User: How can a minibinder grip a site where oily side chains sit near acidic ones, spread over helices and loops? The target is an acetyltransferase, or possibly one domain of it.

Target sequence: MFLKKKQNGHLVEILGLGDLFNPMHKMVPGRLHYGEELQDPEKFAKSDLMFPSGEDLPRCWVDPHYRDSELKK

Starting binder: SNGNSVETTREFLALADEFEAAVKKMKDPRNRRISLMLVDNIKKIAREQLKKGQPLTPQELRDVIAQHRAILELMGGNPVLERKLAALVKKARQ

Modelled complex:
Amino acid sequence: MFLKKKQNGHLVEILGLGDLFNPMHKMVPGRLHYGEELQDPEKFAKSDLMFPSGEDLPRCWVDPHYRDSELKK
Amino acid sequence: SNGNSVETTREFLALADEFEAAVKKMKDPRNRRISLMLVDNIKKIAREQLKKGQPLTPQELRDVIAQHRAILELMGGNPVLERKLAALVKKARQ
């Protein structure tokens, strides 16, 4: 699965989809696709990533409190 | 005597078809679009391995499970699909 960096549009191959979907995780393991060299895996902040279309990630992947409006005090 | 096998890989592909049918009925167009992308990715992963006559790799199994769970979250849950996924996950990890 591929996302892109907001800053420059470079593609990031996601190497751990479980991390991507867990709102308690701010970082996701990925591989930058850049040039002709294979890049080493590194951690990317979800706040720096978007779908290749330019859409933001769903709230339930990034906000640990995304259900708070359903639970009501 | 179950575990991760070509047969469980085929079962994950079939389950993705059932998920797709439910996803197409989602009312939120953004969550529907994202969920359809996840369904398509699950099917691509499973189909590529089945073409080789191989099961999902351990990482691919984790990713396929994670994507099914993400779809359930995006649709606000589905008890039938949750039970089917849980049963298949148990089978694949034995």

Model: It has to cover nonpolar surface without leaving polar groups buried and unpaired, and this binder approaches with helices 2 and 3. Every structure and outcome here is computed, with nothing measured in a lab. Residues are the binder's unless I assign them to the target.

User: In helix 3, A66 touches target F21 and L74 touches target P58. Is predicted binding diminished in the A66->K + L74->V mutant?

Model: Yes, diminished, so the starting design remains the running best. The mutant has no reliable placement on the target. Lysine may bring charge too near an aromatic ring, or valine may be too short.

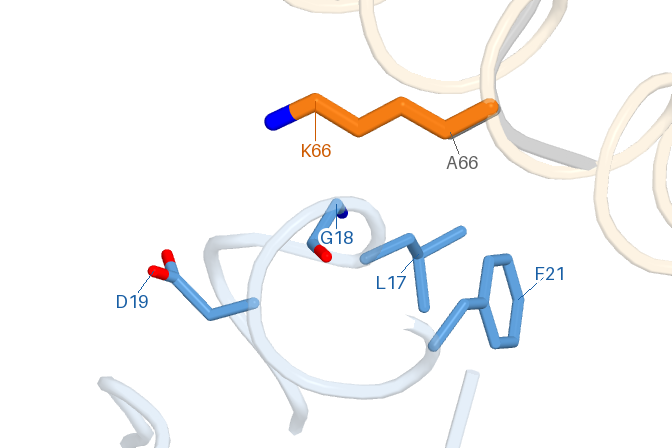
A66->K is overlaid on the earlier pose, with the old side chain gray, the new one orange, and target L17, G18, D19 and F21 blue. Throughout, dashed lines are the polar contacts of just the one model drawn; the text counts only contacts that most of the models share.

User: A66 touches target F21, while helix 3's E73 meets target C60, hydrogen-bonds to target Y66 and forms a salt bridge with target R67. True or false: A66->L + E73->R would boost predicted affinity.

Model: True, predicted affinity goes up, and both substitutions carry forward. L66 spans target L17, G18 and F21, while R73 trades glutamate's contacts for a hydrogen bond to the target's F21 backbone. Broader nonpolar coverage, the new bond or both may help.

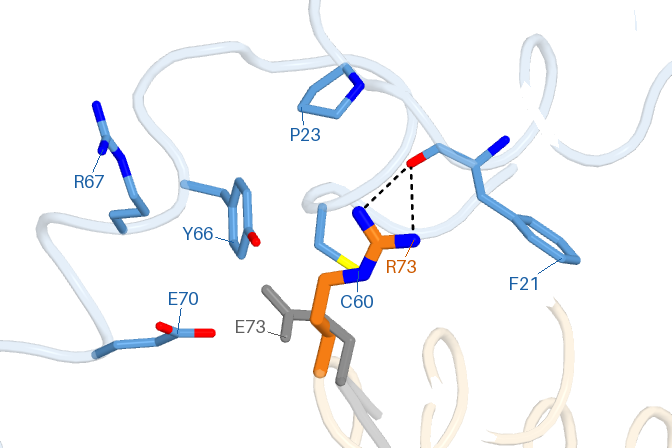
E73->R is shown with target F21, P23, C60, Y66, R67 and E70.

User: In helix 2, N31 grazes target P58 and M37 rests on target F51; L66 covers target L17, G18 and F21. Would N31->I + M37->Y + L66->S bind any differently from the running best?

Model: Yes, far more weakly in the prediction, with no dependable pose. Small, polar serine probably gives up leucine's packing, though the other substitutions could also contribute.

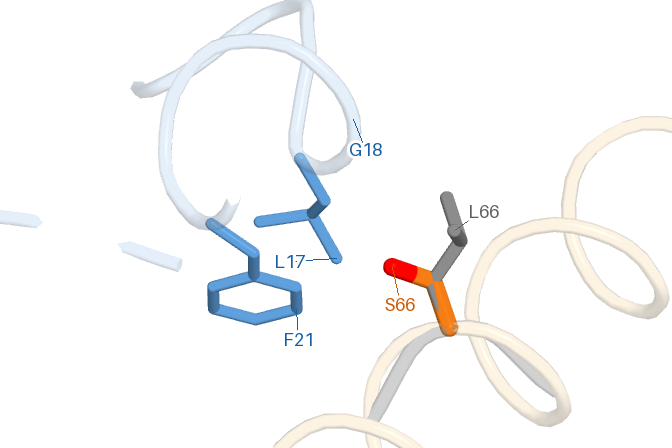
L66->S is overlaid on the earlier pose beside target L17, G18 and F21.

User: Helix 3's A70 lies against target F21, and L74 against target P58 and C60. Is binding diminished with A70->G + L74->F?

Model: Yes, predicted binding is greatly diminished, and the new contacts are uncertain. Glycine may loosen the helix, and phenylalanine may crowd the space that leucine fills.

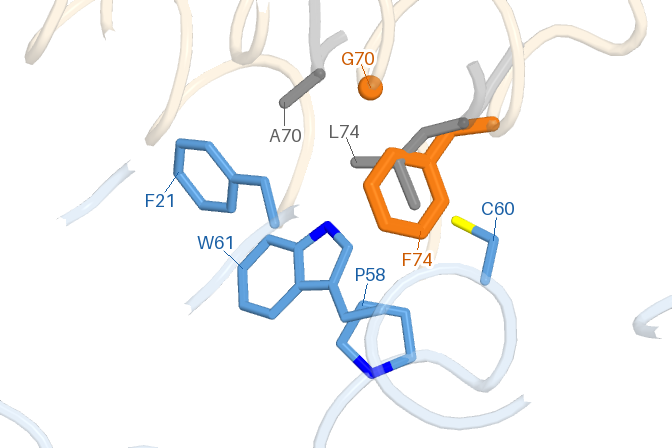
A70->G + L74->F is shown with target F21, P58, C60 and W61.

User: N31 brushes target P58, and L74 contacts target P58 and C60. True or false: N31->Q + L74->K would boost affinity.

Model: False; computed affinity drops sharply, and no trustworthy arrangement emerges. Burying lysine's charge against nonpolar side chains is a plausible cost, though it isn't tested alone.

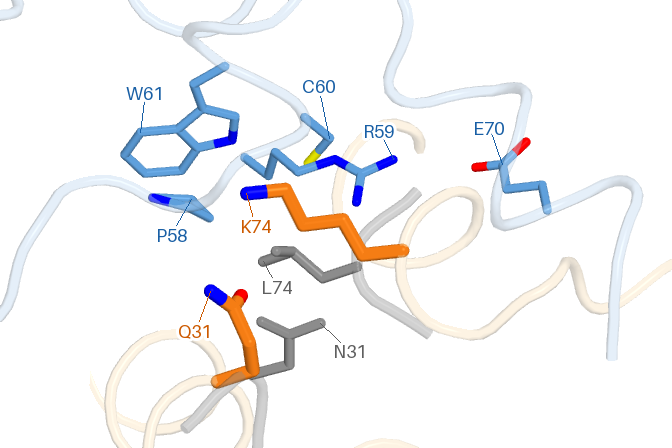
N31->Q + L74->K is overlaid on the earlier pose near target P58, R59, C60, W61 and E70.

User: Helix 3's R69 has no lasting target contact, while R73 bonds to the target's F21 backbone. Would R69->Q + R73->P change binding?

Model: Yes, it is predicted to bind more strongly and becomes the running best. P73 nestles against target C60 and Y66, M37 gains target M1, and Q69 still has no steady partner. Proline usually strains a helix, but its packing may compensate here; Q69 could also matter indirectly.

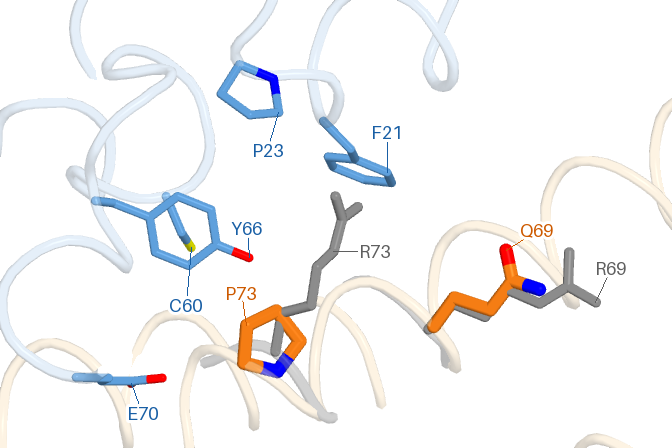
R69->Q + R73->P is shown with target F21, P23, C60, Y66 and E70.

User: M37 now touches target M1 and F51, and helix 3's D63 touches target L17. Is binding diminished in the M37->R + D63->E mutant?

Model: Yes, modelled binding is much diminished. E63 keeps target L17. R37 loses target M1 but keeps target F51, adding a hydrogen bond to target S53 and a salt bridge to target E55. Those polar bonds may not repay the cost of stripping water from arginine.

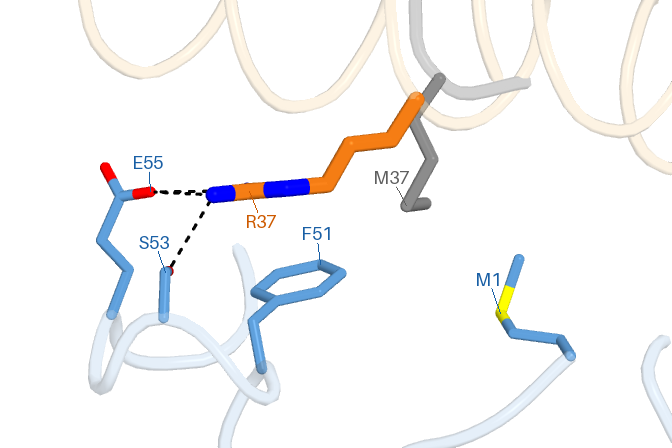
M37->R is shown with target M1, F51, S53 and E55.

User: Helix 2's L38 meets target F21, and L66 covers target L17, G18 and F21. True or false: L38->Y + L66->M would raise affinity.

Model: False; predicted affinity falls steeply, leaving no clear binding geometry. Tyrosine may be too bulky here, and flexible methionine may fit less snugly than leucine.

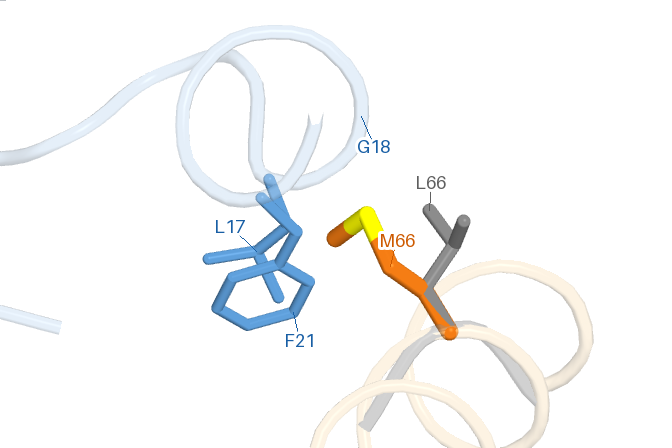
L66->M is overlaid on the earlier pose with target L17, G18 and F21.

User: D63 contacts target L17, and L74 contacts target P58 and C60. Would D63->I + L74->M bind differently from the running best?

Model: Yes, it is expected to bind far more weakly. I63 retains target L17, but M74 holds only target P58. Elsewhere, M37, L38 and Q67 lose target M1, F21 and L17 respectively, suggesting that both helices sit less well.

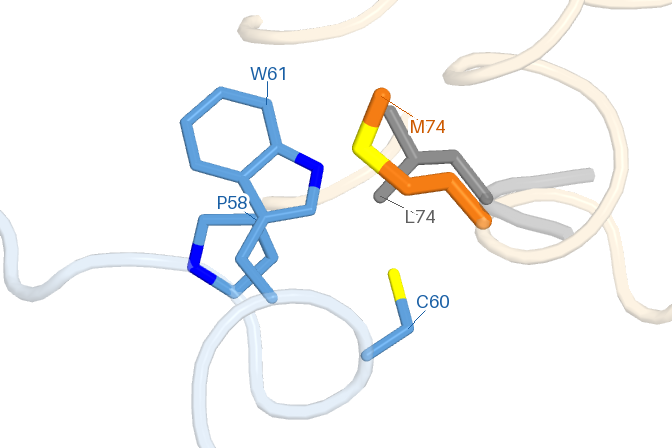
L74->M is shown with target P58, C60 and W61.

User: Helix 2's N41 has no steady partner, helix 3's Q67 touches target L17 and F21, and P73 touches target C60 and Y66. Is binding diminished with N41->E + Q67->L + P73->R?

Model: No; predicted binding is enhanced, and all three substitutions join the running best. E41 lies against target M1 and hydrogen-bonds to its backbone. L67 keeps glutamine's partners, probably matching their oily character better. R73 bonds to the target's F21 backbone and, through its own backbone, to target Y66. L38 gains target M1 and W61, while R30 loses packing against target D56 and M37 against target M1. No single substitution can take the credit.

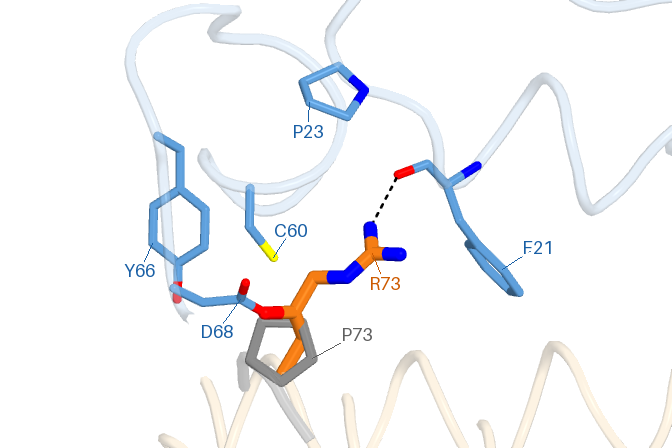
P73->R is shown with target F21, P23, C60, Y66 and D68.

User: Neither D40 in helix 2 nor T57 in a loop consistently touches the target. True or false: D40->Q + T57->P would boost affinity.

Model: False; computed affinity stays about level, and neither is kept. The new residues also lack stable target contacts, which probably explains the indifference.

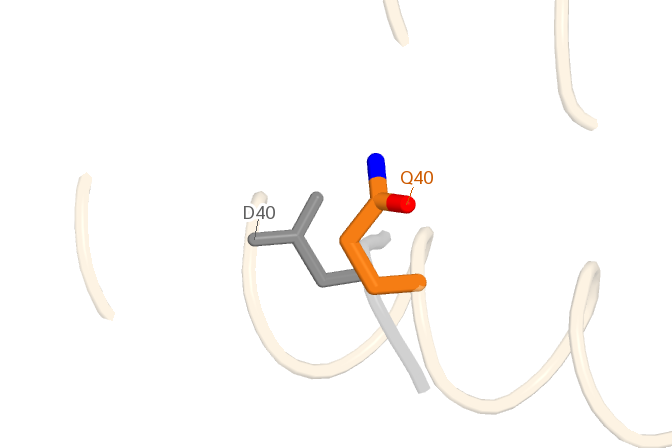
D40->Q is shown with no target residue near enough to draw.

User: L38 now rests on target M1 and W61, while loop residue G76 has no regular partner. Is binding diminished in the L38->Q + G76->R mutant?

Model: Yes, severely diminished in the prediction, with no reliable pose. Glutamine's amide may suit those nonpolar neighbours poorly, or the loop may tolerate arginine badly.

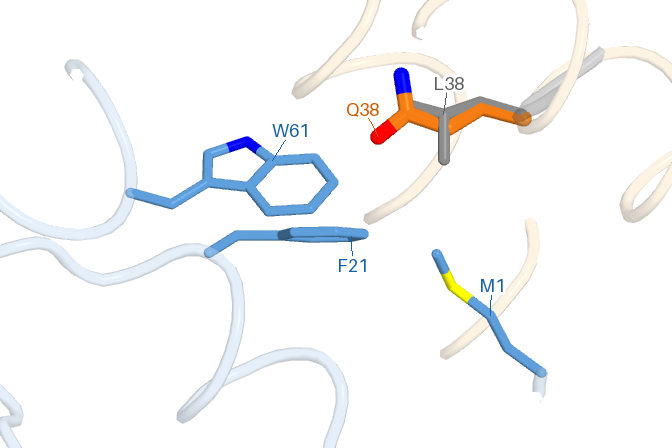
L38->Q is overlaid on the earlier pose beside target M1, F21 and W61.

User: Helix 2's I34 sits among target F51, P58 and W61, and L66 on target L17, G18 and F21. True or false: I34->F + L66->P would improve affinity.

Model: False; predicted affinity goes far down, and the binder's placement is uncertain. Proline could distort helix 3 while sacrificing leucine's reach, and phenylalanine could overfill the space at 34.

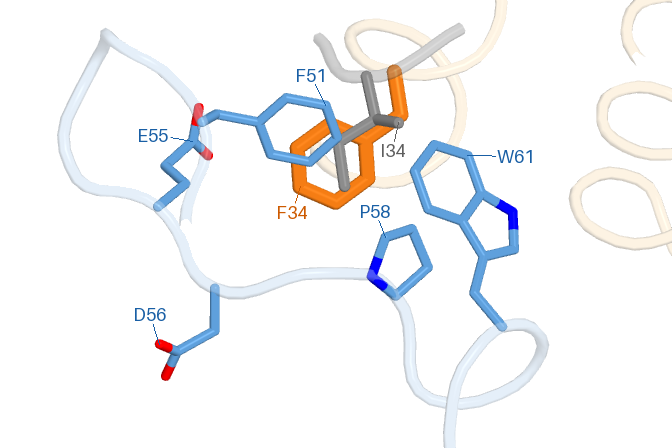
I34->F is shown with target F51, E55, D56, P58 and W61.

User: L66 covers target L17, G18 and F21, R73 bonds to target F21 and Y66, and L74 meets target P58 and C60. Would L66->V + R73->Y + L74->I alter binding?

Model: Yes, modelled binding is far weaker, and new contacts can't be assigned. Valine and isoleucine branch near the backbone, which may hurt both helix and fit, while tyrosine may not reproduce arginine's bonding.

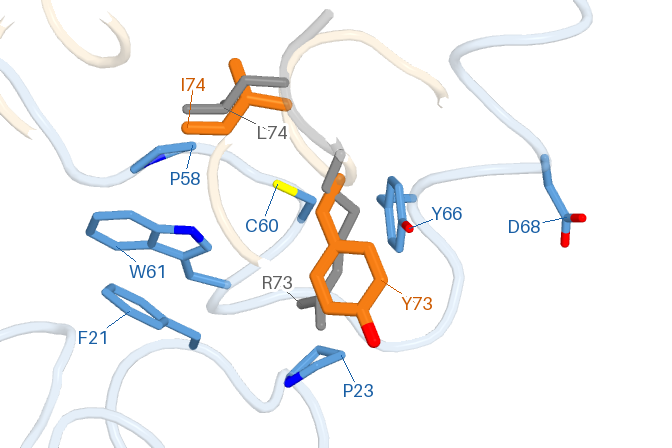
R73->Y + L74->I is shown with target F21, P23, P58, C60, W61, Y66 and D68.

User: E41 touches target M1 and bonds to its backbone; loop residue N78 has no persistent contact. Is binding diminished with E41->I + N78->I?

Model: Yes, predicted binding is greatly diminished. I41 still touches target M1 but lacks the hydrogen bond, L38 loses that same residue, and I78 finds no steady partner. The missing bond is a likely cause, though a loop effect remains possible.

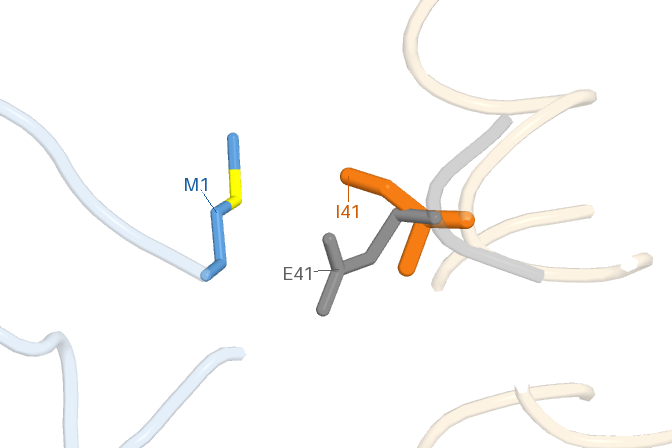
E41->I is shown with target M1.

User: E41 bonds to target M1, and R73 to target F21 and Y66. True or false: E41->R + R73->Q would boost affinity.

Model: False; expected affinity plunges. R41 only grazes target M1, Q73 skims target F21, C60 and W61, and L38 loses target W61. Giving up hydrogen bonds on both helices probably loosens the interface.

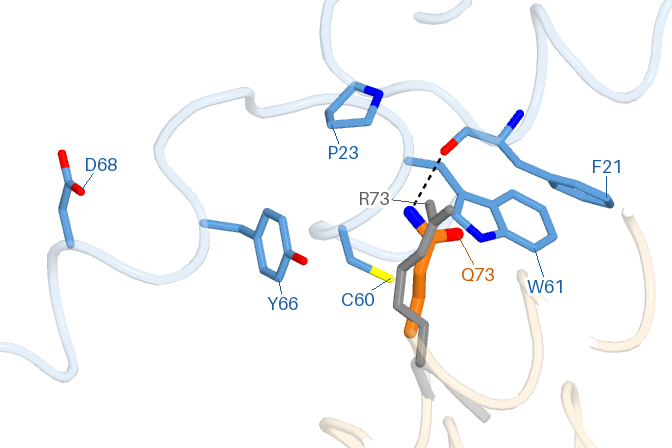
R73->Q is shown with target F21, P23, C60, W61, Y66 and D68.

User: L38 touches target M1 and W61, E41 bonds to target M1, and L66 spans target L17, G18 and F21. Would L38->I + E41->Y + L66->M bind any differently?

Model: Yes, far more weakly by prediction. I38 keeps only target W61, Y41 merely brushes target M1 and L17, M66 loses target L17, and L74 loses target C60. Similar oiliness apparently can't replace matching shapes and a hydrogen bond.

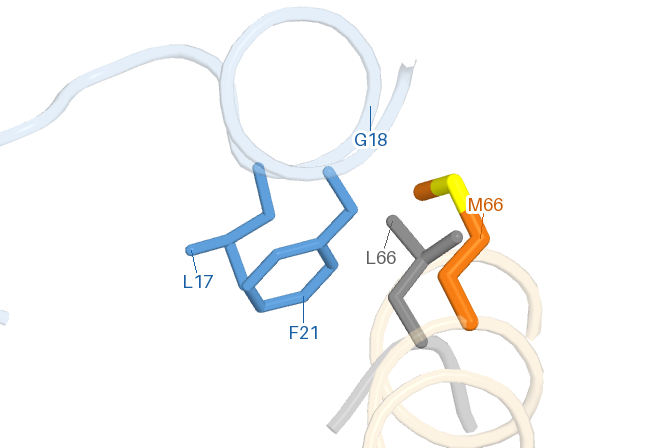
L66->M is shown with target L17, G18 and F21.

User: I34 contacts target F51, P58 and W61, while G76 has no steady contact. Is binding diminished in the I34->T + G76->W mutant?

Model: No, predicted binding is essentially undiminished, and the running best stands. T34 keeps the same partners, and W76 reaches target E70. Threonine may mimic isoleucine's branched shape, or a loss at one position may offset a gain at the other.

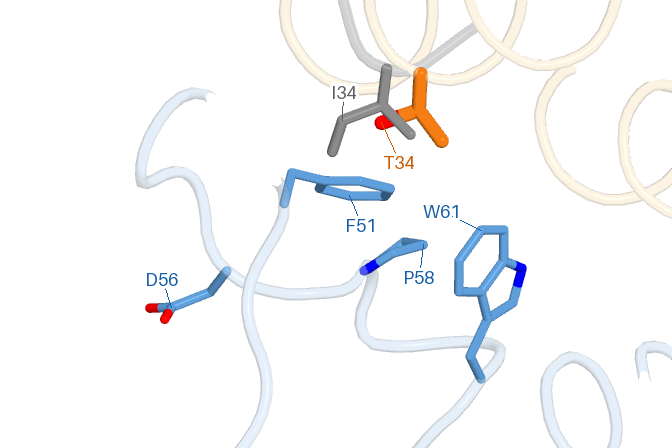
I34->T is shown with target F51, D56, P58 and W61.

User: Which design is best overall?

Model: The one carrying N41->E + A66->L + Q67->L + E73->R. It is predicted to bind far better than the start, with a confidently modelled interface.

Final binder: SNGNSVETTREFLALADEFEAAVKKMKDPRNRRISLMLVDEIKKIAREQLKKGQPLTPQELRDVILLHQAILRLMGGNPVLERKLAALVKKARQ

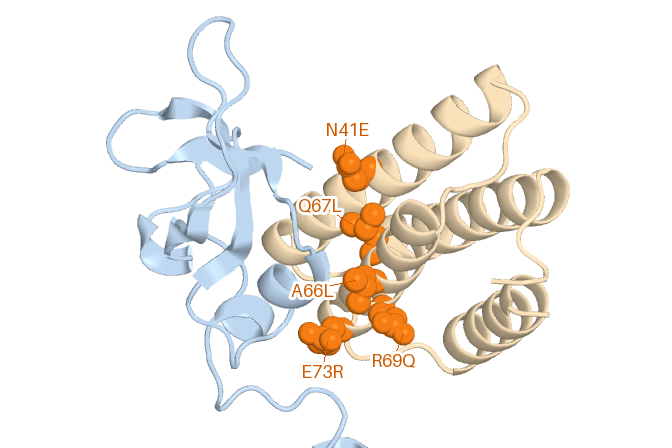
The final complex shows the target pale blue, the binder pale orange, and side chains that differ from the start as orange spheres.

User: What does this target want from a binder?

Model: The predictions favor closely fitted nonpolar packing backed by hydrogen bonds, though each position's preference is inferred from combined substitutions. On helix 3, they favor leucines at 66 and 67 over target L17 and F21, small A70 against target F21, and L74 on target P58 and C60, with D63 also touching target L17. On helix 2, they favor a compact branched residue at 34 among target F51, P58 and W61, methionine at 37 on target F51, and leucine at 38 on target M1 and W61.

The favored polar partners are E41 for the target's M1 backbone and R73 for its F21 backbone and Y66, although proline at 73 also appears in an improved mutant. R30 bonds to the target's D56 and L57 backbone, and R33 pairs with target E55, but neither is varied.

The predictions disfavor mutants that put charged or polar side chains at 37, 38, 66 or 74, glycine at 70, or a bulky ring at 34, and those that lose E41's hydrogen bond. Even conservative swaps deserve caution at 38, 66 and 74, since every mutant replacing one of those leucines is predicted to bind more weakly.